Client: The target is a GatB/YqeY domain-containing protein from the Terrabacteria group: MTMREQLEDDIKQAMRSGDAARRDVLRFLKSAIHYEEIEKHQELDDEGILTVVGKQVKQRRESIDMFRQASRNDLVVKEEGELAILAEYLPEQMSREAIVELAKQAIADSGAASLGEKGKVMGRLMPQVKGKADGTIVNEVVTELLSGS

The starting design is a 94-residue minibinder: GKVEEAKKLLEEFEKLVEEVFEKIGQEKAKKEVEKAIKKLKEALDSENPQDVMPASIRFLARLFLKIGPKYVDDKELLERMLDMVQKMNDVRLQ

How does it sit?

Consultant: Its third helix runs from target S31 and Y35 to target M66 and F67. Its fourth also meets F67 and forms salt bridges with target D24, R72 and K78. All structures and binding effects here are computed predictions, not experimental findings.

Client: Binder R62, in helix 3, touches target Q59 and pairs with target E62. Is R62F predicted to bind more strongly than the start, or more weakly?

Consultant: Far more strongly. Phenylalanine gives up the salt bridge but rests against both residues, suggesting that ring packing is worth more here than charge. This mutant becomes the reference, the best design so far, on which subsequent mutants build.

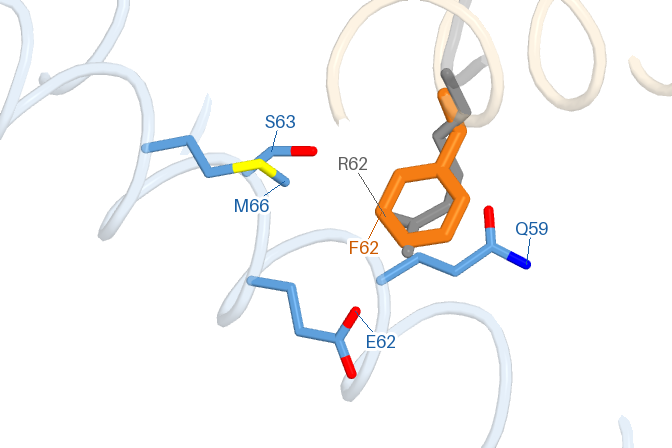
R62F beside target Q59, E62, S63 and M66, with the old side chain gray, the new one orange and target residues blue. Throughout, dashed lines are the polar contacts of just the one model drawn; the discussion ignores those that don't recur across predictions.

Client: Binder Q86, in helix 4, lies against target L75. Suppose I claim Q86V binds better than the reference. Do you agree?

Consultant: I disagree; predicted binding is far worse, and no reliable pose emerges. Valine may be too short to reach L75, and it favors helices less.

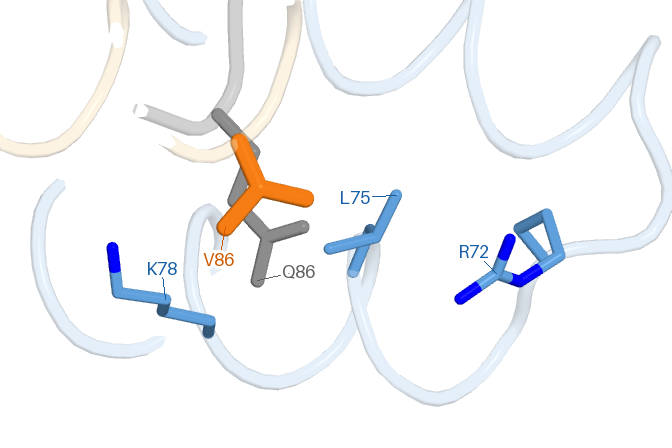
Q86V with target R72, L75 and K78.

Client: Binder A55 nestles among target S31, A32 and Y35, with a backbone hydrogen bond to S31, while binder L82 touches target F67. Does A55S/L82Q damage binding?

Consultant: It does; predicted binding suffers badly, and the binder cannot be placed with confidence. Both substitutions put polar groups into largely nonpolar contacts, so either could be responsible.

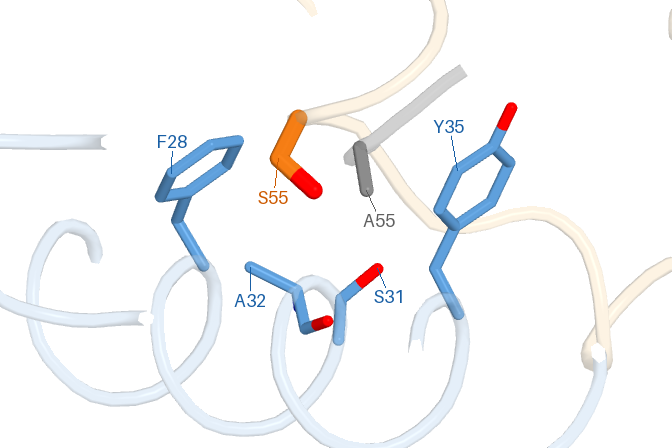
A55S laid onto the earlier design's pose, with target F28, S31, A32 and Y35.

Client: In helix 3, V52 contacts target H34 and Y35, and F62 contacts target Q59 and E62. Is V52L/F62L stronger or weaker?

Consultant: Weaker, by prediction. L52 keeps both partners, but L62 retains only Q59, while binder K66 picks up a salt bridge to target E62. Losing the ring may be the cost, though the bulkier L52 could contribute.

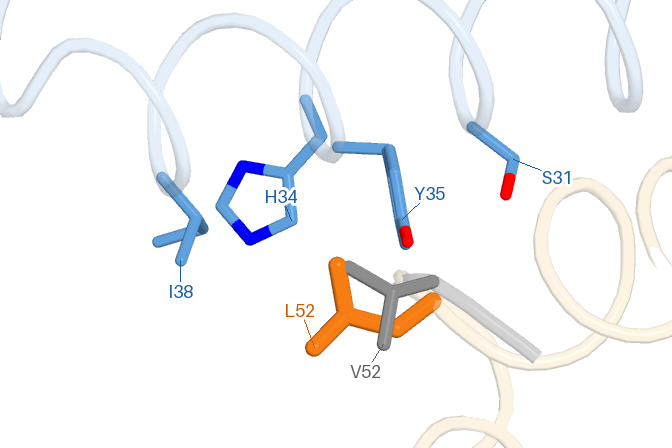
V52L with target S31, H34, Y35 and I38.

Client: Binder S56 only grazes target Y35, and binder N89 grazes target F67 and E79. Would you agree that S56D/N89L binds better?

Consultant: No, it is predicted to bind far worse, with no dependable pose. Such faint contacts don't explain the drop, although burying aspartate's charge near Y35 is one possibility.

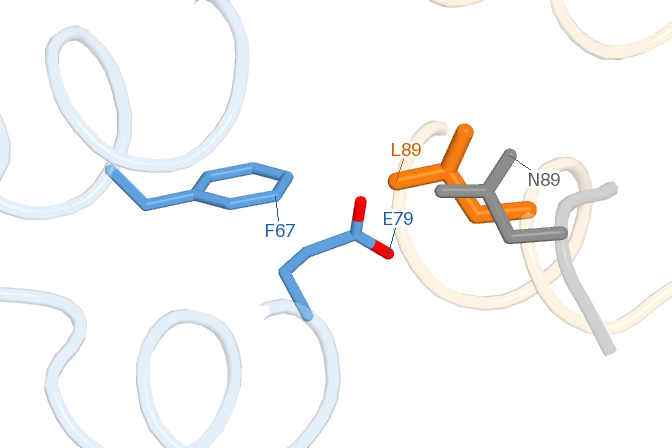
N89L with target F67 and E79.

Client: The binder's own E79, in helix 4, forms a salt bridge with target R72. Does E79L hurt?

Consultant: It doesn't; predicted binding is stable. Leucine makes no lasting contact, so the bridge seems dispensable, perhaps because binder D83 also pairs with R72. The reference still carries only R62F.

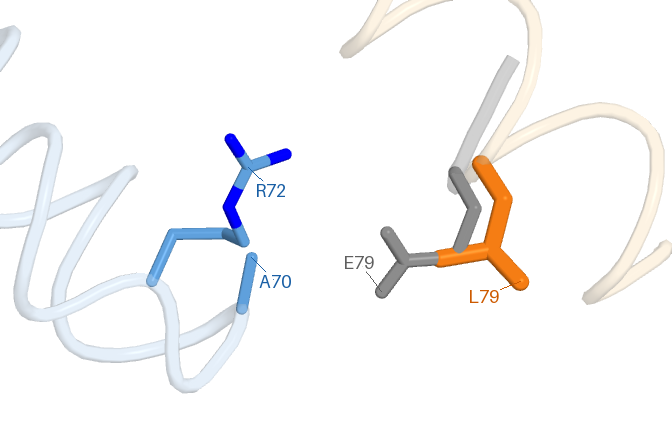
E79L with target A70 and R72.

Client: Binder R58 touches target F28, sits against the like-charged target R60 and pairs with target E79 and E82. Binder F62 meets target Q59 and E62. Which describes R58W/F62W, stronger or weaker?

Consultant: Neither; modelled binding is equivalent, so the reference stays. W58 lies against F28, Q59 and R60, and W62 against Q59. Binder R92 loses its bridge to target D24 and approaches R60. Added aromatic packing may offset the lost charge pairs.

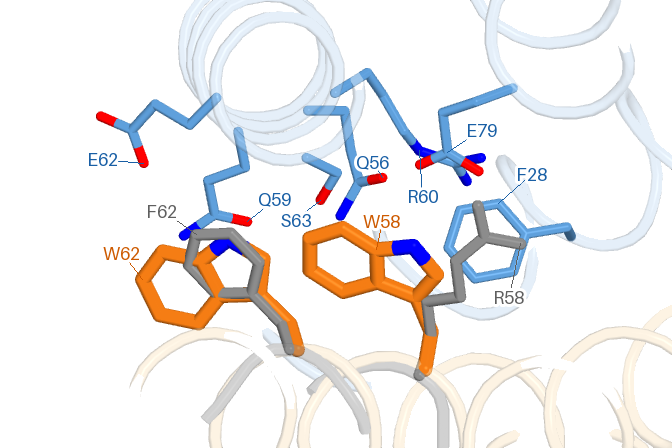
R58W/F62W with target residues including F28, Q59, R60, E62 and E79.

Client: Binder D51 touches target H34 and has a backbone hydrogen bond to target S31. Binder L65 covers target S63, M66 and F67. Say I claim D51E/L65E binds better.

Consultant: I disagree; it is computed to bind far worse, and its placement is uncertain. A charge against nonpolar M66 and F67 is the likelier cause, but D51E cannot be cleared.

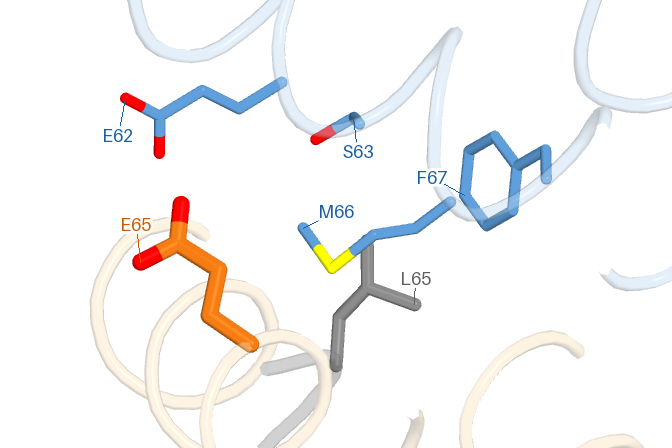
L65E laid onto the earlier design's pose, with target E62, S63, M66 and F67.

Client: Binder M53 brushes target S31, and R92, late in helix 4, pairs with target D24. Assess whether M53S/R92P damages binding.

Consultant: It does; predicted binding suffers. S53 meets target Y35, while P92 has no stable partner. Binder P54 and A55 gain target F28, but the backbone hydrogen bonds to S31 vanish and binder V52 leaves target H34. Helix 3 seems to shift, and proline may also disturb helix 4.

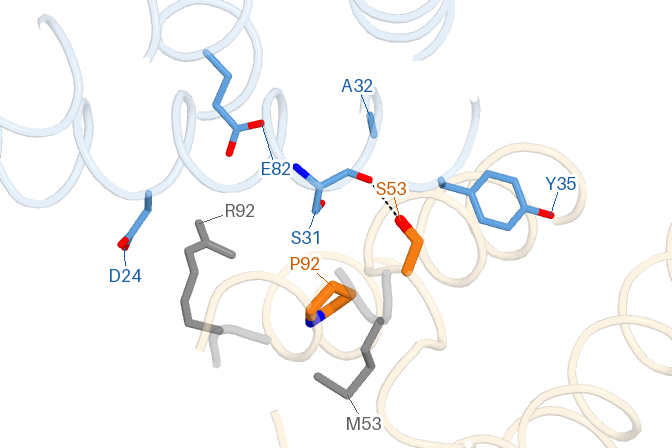
M53S/R92P with target D24, S31, A32, Y35 and E82.

Client: In helix 3, S56 skims target Y35 and P69 touches target M66. Is S56L/P69I a stronger binder or a weaker one?

Consultant: A stronger one, by prediction. L56 settles against Y35 and I69 against M66. Binder K39 gains a hydrogen bond to Y35 and binder F62 reaches M66, though binder A55 loses Y35. Fuller nonpolar packing or a steadier helix without proline could explain it. Both substitutions join R62F in the reference.

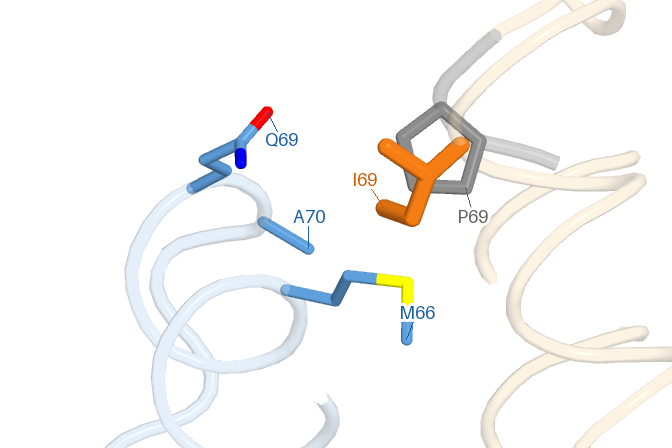
P69I with target M66, Q69 and A70.

Client: Binder M53 lightly meets target S31, and binder K66 leans on target M66. My claim is that M53T/K66Y binds better. Agree or disagree?

Consultant: Disagree; the prediction is about equal. Both new residues keep those contacts. Binder Q94 gains target R27, while hydrogen bonds from binder K39 to target Y35 and binder Q86 to target R72 disappear. These small changes may cancel.

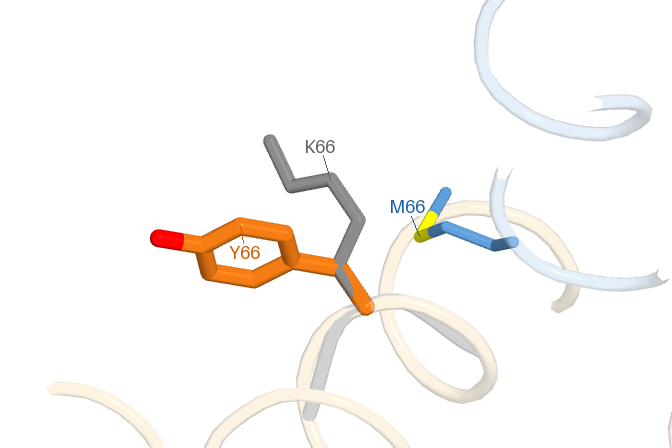
K66Y with target M66.

Client: F59, in helix 3, hardly reaches target Q59. Does F59N harm binding?

Consultant: No, modelled binding holds. Asparagine just brushes target Y35 and Q59, and binder Q86 loses its hydrogen bond to target R72. Neither this ring nor that bond appears essential.

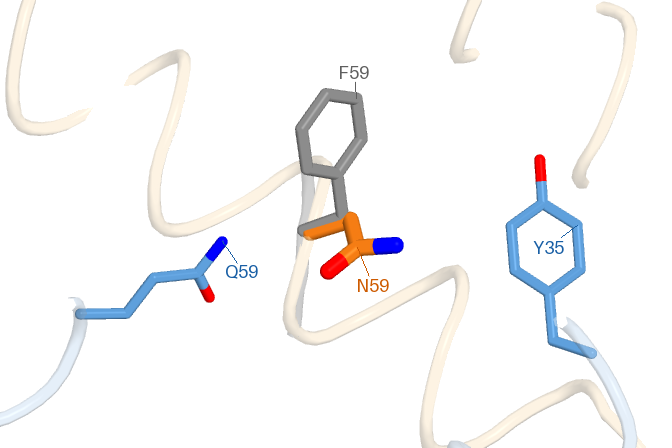
F59N with target Y35 and Q59.

Client: L93, near the binder's end, has no consistent target contact. Is L93F stronger or weaker?

Consultant: Neither; it is expected to bind equivalently. Phenylalanine finds no partner either, presumably because it lies outside the interface.

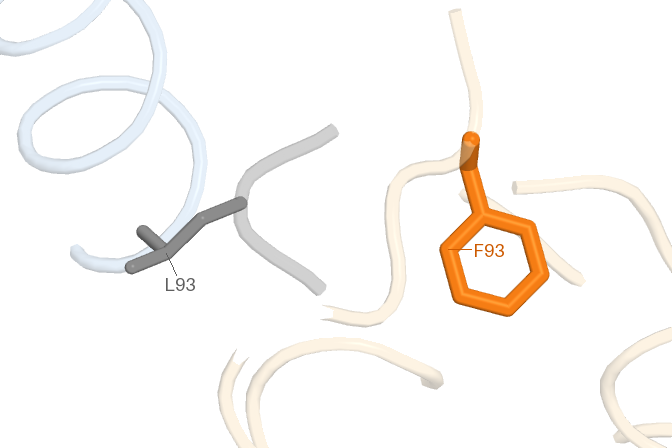
L93F with the old binder laid onto the new pose and no target residue close enough to draw.

Client: In helix 4, D90 pairs with target K78, and R92 now only grazes target E82. Would you agree that D90E/R92K binds better?

Consultant: No, predicted binding is about equal. E90 keeps the salt bridge and K92 skims target D24. Preserving both charges probably leaves little changed.

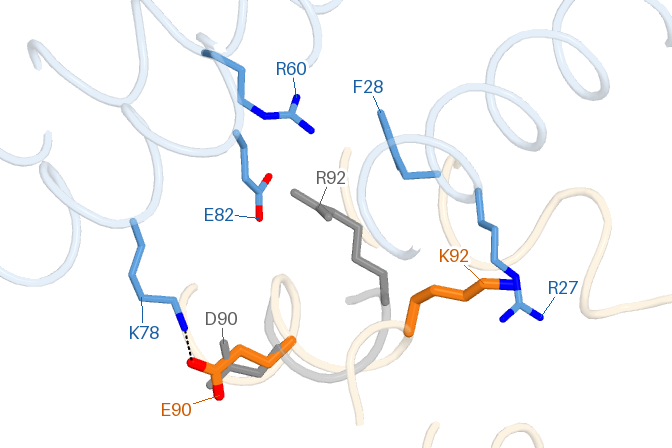
D90E/R92K with target R27, F28, R60, K78 and E82.

Client: Binder L65 sits on target S63, M66 and F67, and binder D90 pairs with target K78. Does L65I/D90G damage binding?

Consultant: It doesn't; computed binding is stable. I65 retains M66 and F67, G90 loses the bridge, and binder L82 gains target R72. Keeping the patch covered seems to matter more than that charge pair.

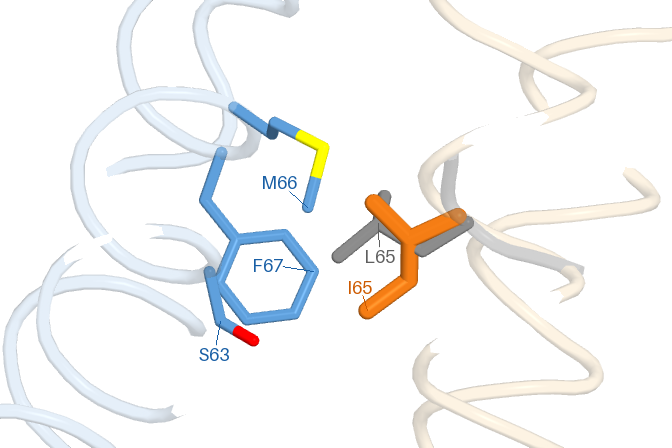
L65I with target S63, M66 and F67.

Client: Which design is best overall?

Consultant: R62F/S56L/P69I, which has a confidently modelled interface and is predicted to bind far better than the start: GKVEEAKKLLEEFEKLVEEVFEKIGQEKAKKEVEKAIKKLKEALDSENPQDVMPALIRFLAFLFLKIGIKYVDDKELLERMLDMVQKMNDVRLQ

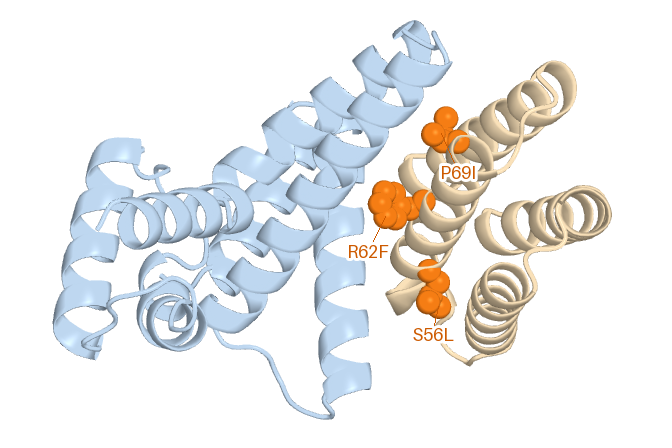
The whole final complex, with the target pale blue, the binder pale orange and side chains that differ from the start as orange spheres.

Client: So what does this target want from a binder?

Consultant: The predictions favor nonpolar coverage of target M66, F67 and Y35. On the binder, that means an aromatic ring at 62, leucine or isoleucine at 65, and L56 with I69, supported only as a pair. They favor keeping Q86 and, less certainly, a small A55 and a nonpolar L82. The salt bridges from binder 79 and 90 look optional, and positions 59 and 93 tolerate change.

They disfavor valine at binder 86. From paired substitutions alone, they also caution against acidic residues at 56 or 65, polar ones at 55 or 82, and proline at 92.